# Recognition of a DUF1573 domain-containing protein by a minibinder

The target is a DUF1573 domain-containing protein from Sphingobacterium.

Target sequence: MKFLVLVVATFFLFSCVQNSQKSEADTIQNINTQSNAEIQFDKEKVDFGIIPQDTLVTALYQIKNIGSDTLKITDIQPDCSCTSFYVSKFKIAPNDTASVKLNINTFHKHGNIEQYTVLVTNTKKKFYSLKNTAIVN

Starting binder sequence: GIEEFKRRFADELKEKIERFEKKNDPKTYSRRMRRFLKLLKYFIEYLRNSEELDADLLRFFLRRLRRYVPFFDELGLEMEDFEAFVARMLSQ

Modelled complex:
């Protein structure tokens, strides 16, 4: 009696390609902070009104590069861990647009909510705040 | 006046950061310390590059800085100084 133990070692080489929307902005080196990029927002504030606890709400912002140099979003800083973000592109050619999507979790939130997310850019002003408000039941 | 007050506050913050960085190897910083120093450097940049300070941005910086109060002693910082600074800027 022989037991033939066929050990099929199927190793899967998983190519772990992490595509972080923030990583490209973080890895840009030797960026000249002086530029002729200029940002225009469709809005800088979203009010969700009265919303329930333990839900996810989404604010969508459109930005346009109205300057003559490439607009770069070099960092995004929410003031709350309850906020996540997605950016359609971090380098925006002149006259082109991009979107910034903020997802805000209201878990354990109550009452009047006022939250800020700051975009850091290569424009002269560099810092821009996006304001989100709600009343959470 | 008010521009000199703003500039002096930014310069004092920069000096405190530099003093800390001279005494501490960056390779030993915790992740939270790295984020705190980054936030302080953004605040200094904002103060130095902005002709007019925006209330929403100042409120953002205060809220973020409050999360790092446990690290203030290492740099010789007081939360009350940031609160007083912002209050003075917003009263203009």
């Amino acid at each position: 009696m022989k037991f033939l133990v066929l050990v099929v070692a199927t190793f899967f080489l998983f190519s772990c390609v992490q595509n972080s929307q923030k990583s490209e902005a973080d890895t840009i080196q030797n960026i000249n902070t002086q530029s002729n990029a200029e940002i225009q927002f469709d809005k800088e504030k979203v009010d969700f009104g009265i919303i329930p606890q333990d839900t996810l709400v989404t604010a969508l912002y459109q930005i346009k590069n109205i300057g003559s140099d490439t607009l770069k979003i070099t960092d995004i800083q929410p003031d709350c861990s309850c906020t996540s973000f997605y950016v359609s592109k971090f380098k925006i050619a002149p006259n082109d647009t991009a979107s910034v999507k903020l997802n805000i979790n209201t878990f354990h939130k109550h009452g009047n909510i006022e939250q800020y997310t700051v975009l850091v850019t290569n424009t002269k002003k560099k810092f821009y705040s996006l304001k989100n408000t709600a009343i959470v039941n | 006046g008010i521009e000199e007050f703003k500039r002096r506050f930014a310069d004092e913050l920069k000096e405190k950061i530099e003093r800390f960085e001279k005494k501490n190897d960056p390779k030993t910083y915790s992740r939270r310390m790295r984020r705190f120093l980054k936030l302080l450097k953004y605040f200094i940049e904002y103060l130095r590059n902005s002709e007019e300070l925006d209330a929403d941005l100042l409120r953002f910086f205060l809220r973020r800085l409050r999360r790092y109060v446990p690290f203030f002693d290492e740099l010789g910082l007081e939360m009350e100084d940031f609160e007083a600074f912002v209050a003075r800027m917003l009263s203009q």

All structures and binding effects described here are computational predictions, not experimental measurements.

## Helix 2 and the adjoining loop

The first step makes the binder edits Ile44→Val/Asp54→Glu, and in the model the variant seems to bind more strongly than the starting design. Loop residue Asp54 only grazes the target's Ser129, whereas the longer glutamate forms a salt bridge with the target's Lys125. Position 44, in helix 2, has no steady target contact before or after. The bridge is a plausible cause, but neither edit is tested alone. Both enter the parent sequence, the best design so far, on which each new step builds.

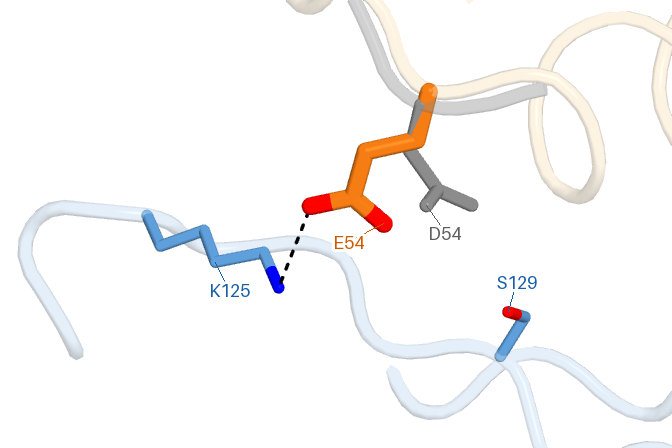
Asp54→Glu, with the old side chain in gray, the new one in orange, and target residues Lys125 and Ser129 in blue. Only one of the repeated predictions is pictured each time, with dashes for its possible hydrogen bonds; the text follows the consensus of the predictions, so the two can differ.

The Glu45→Ile variant, modelled with the target, is seemingly a far weaker binder than the parent sequence. Glu45, in helix 2, rests against the target's Lys126 and Phe127 and pairs with the lysine's charge. Isoleucine keeps the packing and adds the target's Ile31, but cannot form the salt bridge. The pose shifts, and binder helix 3 loses contacts with the target's Tyr116 and Glu114, suggesting that Glu45 helps position the whole binder. The edit is dropped.

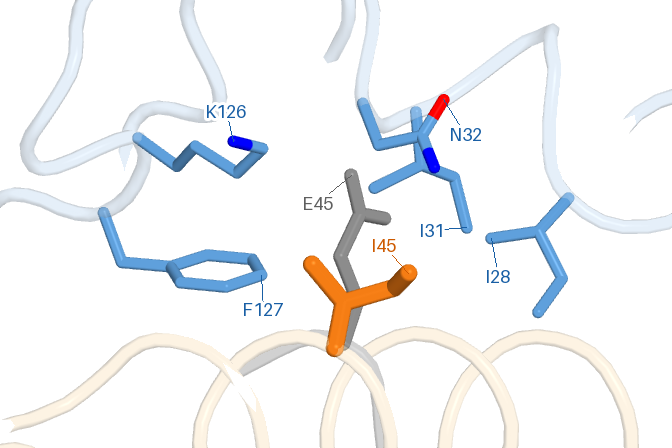
Glu45→Ile near target residues Ile31, Lys126 and Phe127, with the old binder laid onto the new pose.

## Helix 3 and the target's Asp79 loop

Once Arg64→Ala is made, the predicted interaction is strengthened. Arg64, in helix 3, hydrogen-bonds to the target's Gln77 and Pro78 backbone and lies against Asp79, which alanine only brushes. Elsewhere, binder Arg67 settles against the target's Cys80, while binder Asp56 loses its hydrogen bond to the target's Tyr116. These contacts do not readily explain the gain; perhaps confining a long, charged side chain costs more than its bonds repay. Ala64 joins the parent sequence.

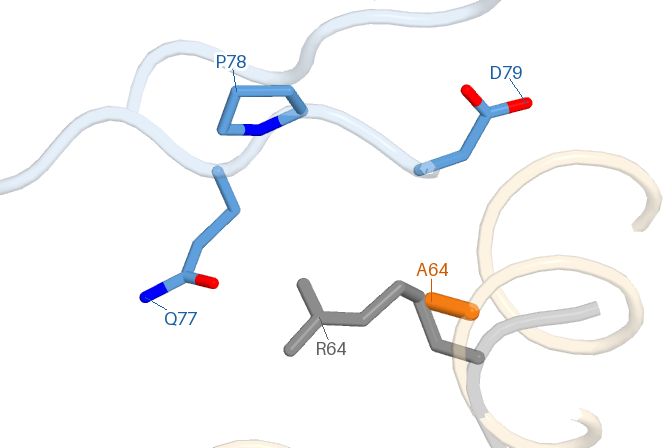
Arg64→Ala beside target residues Gln77, Pro78 and Asp79.

It seems from the model that the Arg67→Ser variant binds about as strongly as the parent sequence. A turn further along helix 3, serine gives up arginine's contact with the target's Cys80 and scarcely reaches Asp79, against which binder Ala64 now rests. The Cys80 contact appears dispensable, and the parent sequence is unchanged.

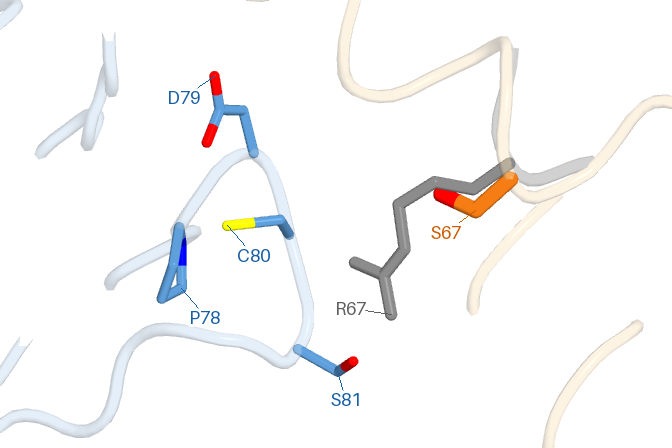
Arg67→Ser beside target residues Pro78, Asp79, Cys80 and Ser81.

Modelled in the complex, the Arg67→His variant is seemingly no different as a binder. Histidine exchanges the packing against the target's Cys80 for a hydrogen bond to the backbone of neighbouring Asp79. Neither way of meeting this loop appears preferred, and Arg67 stays.

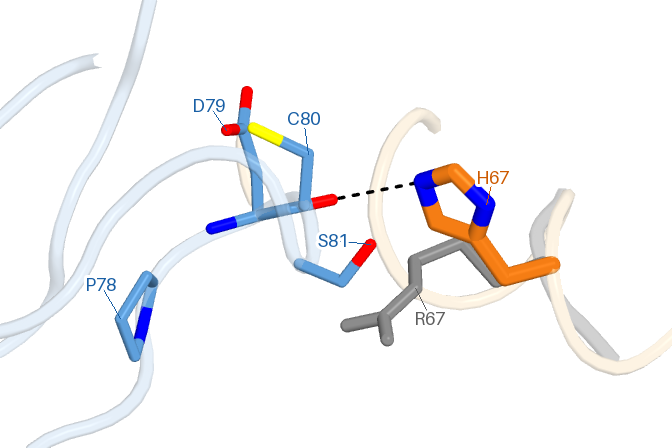
Arg67→His facing the target segment from Pro78 to Ser81.

## The target's strands and their margins

Once Tyr42→Glu/Glu45→Met is introduced into helix 2, the computed interaction is severely undermined. Tyr42 lies across the target's Asp75, Val120 and Phe127 and hydrogen-bonds to Asp75. Glutamate keeps the Phe127 contact and bonds to the target's Gln77, but leaves Val120 and brings a like charge close to Asp75. Met45 touches the target's Lys126 without a salt bridge. Repulsion, lost ring packing and lost charge pairing may all contribute, despite new contact between binder Phe61 and target Phe127. Neither edit is kept.

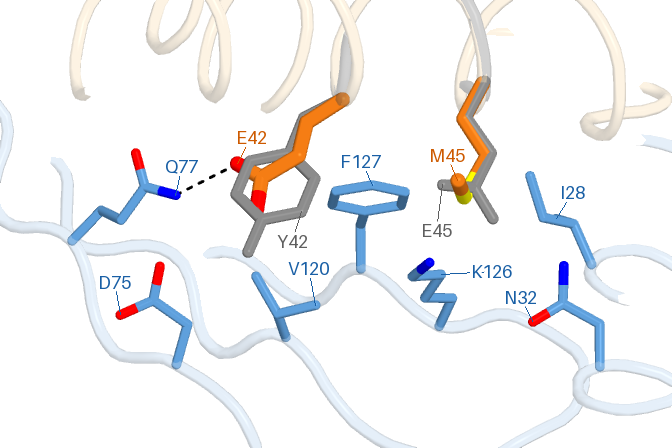
Tyr42→Glu/Glu45→Met near target residues Asp75, Gln77, Val120, Lys126 and Phe127, with the old binder laid onto the new pose.

The Ala64→Leu variant seems, by prediction, to bind less strongly than the parent sequence. Leucine presses against the target's Asp79, which alanine hardly meets, and binder Asp56 regains its hydrogen bond to the target's Tyr116. Added contact thus brings no benefit. Since alanine outperforms both arginine and leucine, bulk may be unwelcome here, and a large nonpolar group could also screen the carboxylate from water. Ala64 stays.

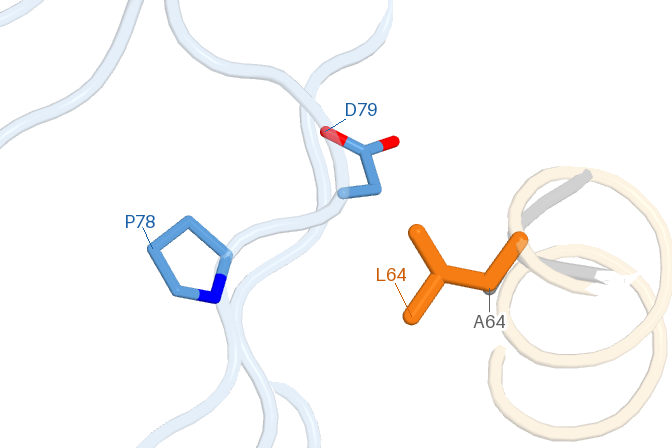
Ala64→Leu beside target residues Pro78 and Asp79, with the old binder superimposed on the new pose.

The Leu57→Lys/Phe60→Tyr variant, modelled with the target, is seemingly a much weaker binder. Leu57, in helix 3, covers the target's Val118, Phe127 and Ser129. Lysine instead lies along the target's Phe127 and Tyr128, bonding to the Phe127 backbone and bringing its charge near the target's Lys125. Tyr60 keeps phenylalanine's contacts and adds a hydrogen bond to the target's Gln77 backbone. Lost hydrophobic packing and repulsion make the lysine the likelier cause, although the edits are not separated. Both are discarded.

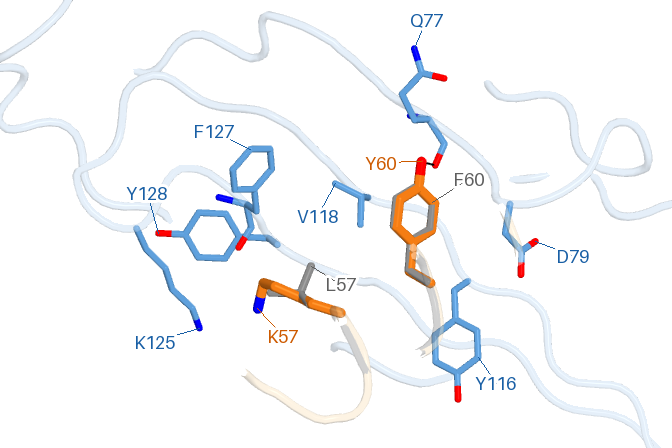
Leu57→Lys/Phe60→Tyr among target residues Gln77, Tyr116, Val118, Lys125, Phe127 and Tyr128.

With Phe5→Ile/Arg67→Ser in place, the predicted interaction is about the same as in the parent sequence. Position 5, in helix 1, makes no lasting target contact with either side chain. Ser67 loses arginine's contact with the target's Cys80 and finds no steady replacement, again suggesting that little depends on it. The pair is not carried forward.

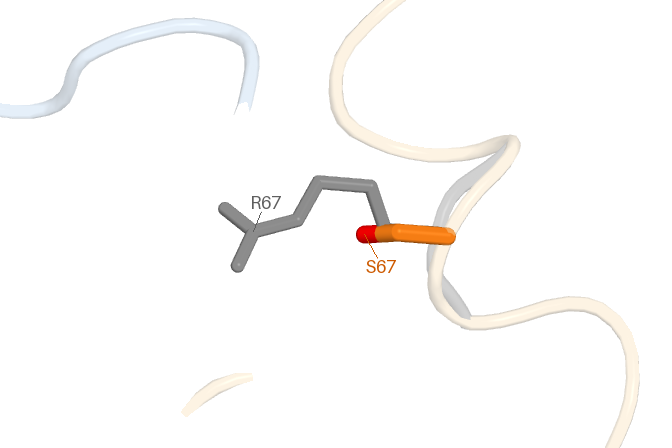
Arg67→Ser, with the old binder laid onto the new pose and no target residue close enough to be drawn.

In the model, the Glu54→Gln variant seems to bind about as strongly as the parent sequence. The binder loop's salt bridge to the target's Lys125 becomes a hydrogen bond. Glutamine has glutamate's length without its charge, so reaching the lysine with a polar group may be enough. Glu54 is retained.

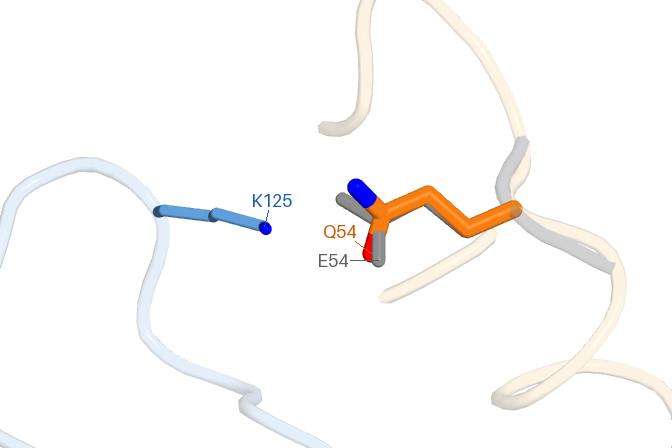
Glu54→Gln beside target residue Lys125.

The modelled Glu45→Asp/Phe60→Ile variant is seemingly a far weaker binder. Asp45 keeps the salt bridge to the target's Lys126 but no longer touches Phe127. Where Phe60 spans the target's Gln77, Asp79, Tyr116 and Val118, isoleucine reaches only Tyr116 and Val118. The pose shifts: binder Glu51 pairs with the target's Lys124, while other helix 3 residues lose packing against Tyr116 and Asp79. Both smaller side chains cover less of the target, and either could be responsible. Neither is adopted.

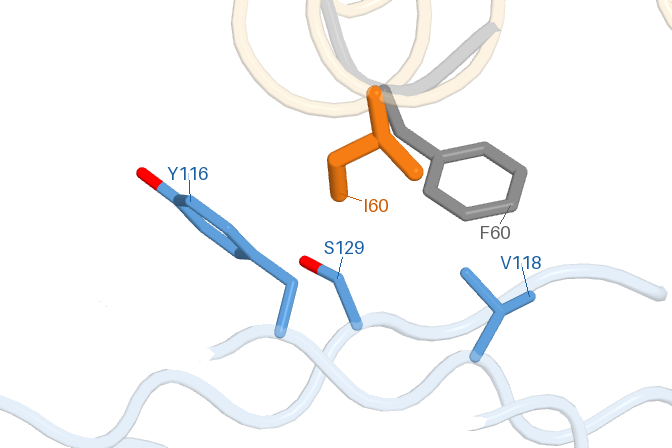
Phe60→Ile near target residues Tyr116, Val118 and Ser129, with the old binder superimposed on the new pose.

## Around the target's Asp79, Glu114 and Tyr116

Once Arg67→Asn is made, the computed interaction is preserved. Like histidine, asparagine leaves the target's Cys80 and hydrogen-bonds to the Asp79 backbone, while binder Ala64 also leans on Asp79. An amide suits an accessible loop backbone, but the exchange appears even, and the parent sequence stands.

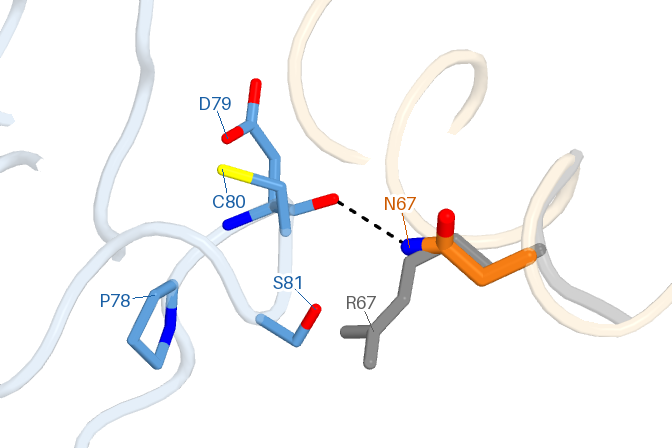
Arg67→Asn beside target residues Pro78, Asp79, Cys80 and Ser81.

It seems from the prediction that the Arg63→Asn variant binds about as strongly as the parent sequence. Arg63, in helix 3, lies against the target's Asp79 and Tyr116 and holds Glu114 through a salt bridge and a backbone hydrogen bond. Asparagine engages only Asp79, by packing and hydrogen bonding, and binder Ala64 also meets that residue. The Glu114 bridge therefore appears replaceable, perhaps because water competes for both charges. The edit is not kept.

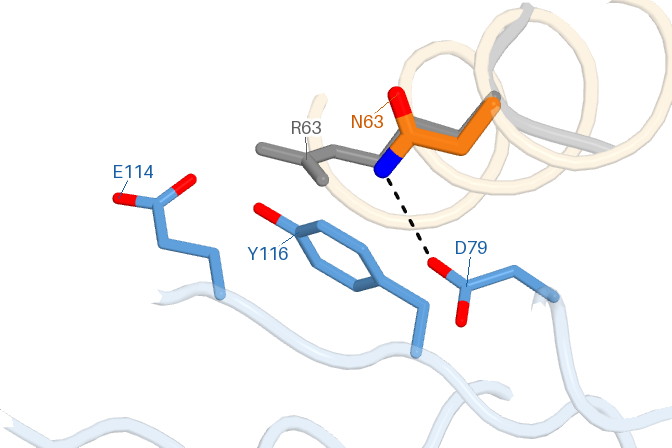
Arg63→Asn among target residues Asp79, Glu114 and Tyr116.

The Arg63→His variant, modelled in the complex, is seemingly no different from the parent sequence as a binder. Histidine keeps the packing against the target's Asp79 and Tyr116 and hydrogen-bonds to Asp79 instead of Glu114, with binder Ala64 again resting on Asp79. Either acidic residue appears to be an adequate partner. Arg63 remains.

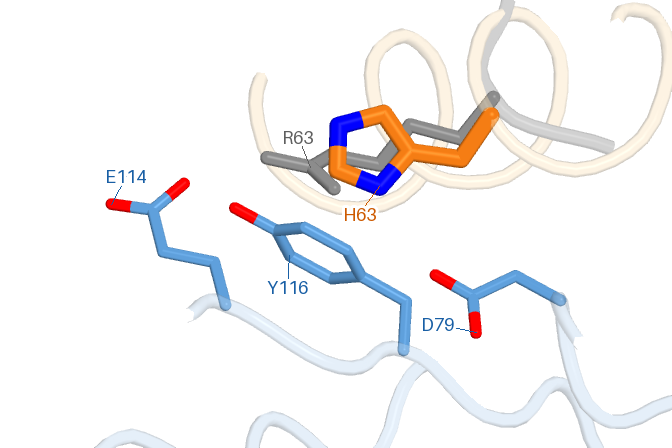
Arg63→His facing target residues Asp79, Glu114 and Tyr116.

After Arg67→Asn/Ser91→Ala, the predicted interaction is essentially preserved. Asn67 again trades the target's Cys80 for the Asp79 backbone, and position 91, in binder helix 4, has no steady target contact in either form. The result matches that of Arg67→Asn alone, so Ser91→Ala appears neutral. Neither is carried forward.

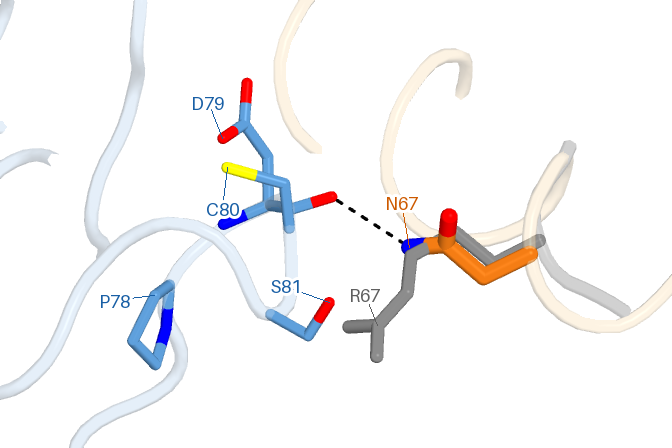
Arg67→Asn alongside the target segment from Pro78 to Ser81.

The Phe60→His/Arg63→Lys variant seems, in the model, to bind less strongly than the parent sequence. His60 keeps phenylalanine's partners, adds the target's Thr117 and bonds to its Gln77 backbone. Lys63 retains arginine's contacts except the salt bridge to the target's Glu114. Elsewhere, binder Tyr42 meets target Gln77, and binder Asp56 pairs with target Lys131. Since other position 63 variants tolerate losing Glu114, the smaller, more polar ring over the target's Tyr116 and Val118 is the likelier cause, though it is not tested alone. Both edits are dropped.

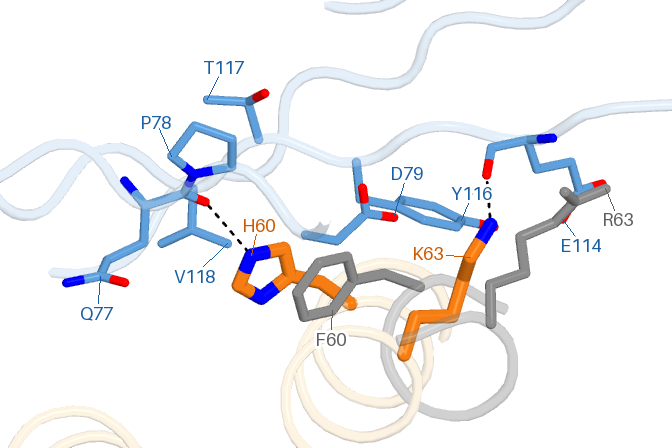
Phe60→His/Arg63→Lys among target residues Gln77, Asp79, Glu114, Tyr116, Thr117 and Val118.

## The interface as a whole

The best design carries Ile44→Val/Asp54→Glu/Arg64→Ala. It is predicted to bind more strongly than the starting design, and its interface is modelled with confidence.

Final binder sequence: GIEEFKRRFADELKEKIERFEKKNDPKTYSRRMRRFLKLLKYFVEYLRNSEELEADLLRFFLRALRRYVPFFDELGLEMEDFEAFVARMLSQ

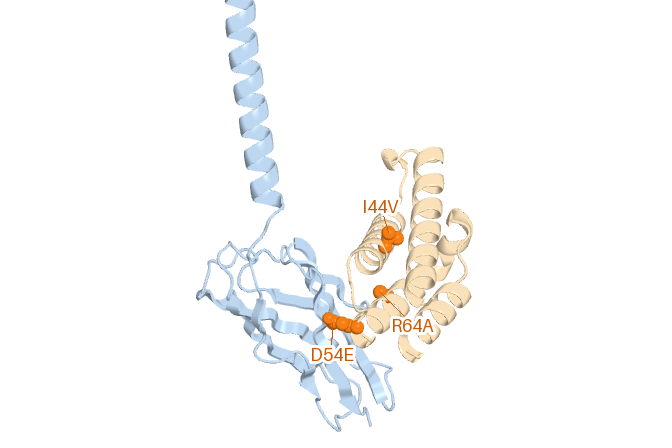
The final complex, with the target in pale blue, the binder in pale orange, and binder side chains Val44, Glu54 and Ala64 as orange spheres.

The predictions favor aromatic and aliphatic side chains over the target's strands: binder Tyr42 against Val120 and Phe127, Leu57 against Val118 and Phe127, and Phe60 against Tyr116 and Val118. The evidence for each comes from paired edits. Beside this core, they favor glutamate at binder position 45 for the target's Lys126, and accept glutamate or glutamine at 54 for its Lys125. Facing the target's Asp79 loop, a small residue is preferred at 64, while 63 and 67 tolerate several polar side chains.

The models argue against bulk at 64 and a nonpolar residue at 45. Less directly, they also disfavor a smaller side chain at 60 and like charges beside the target's Asp75 or Lys125.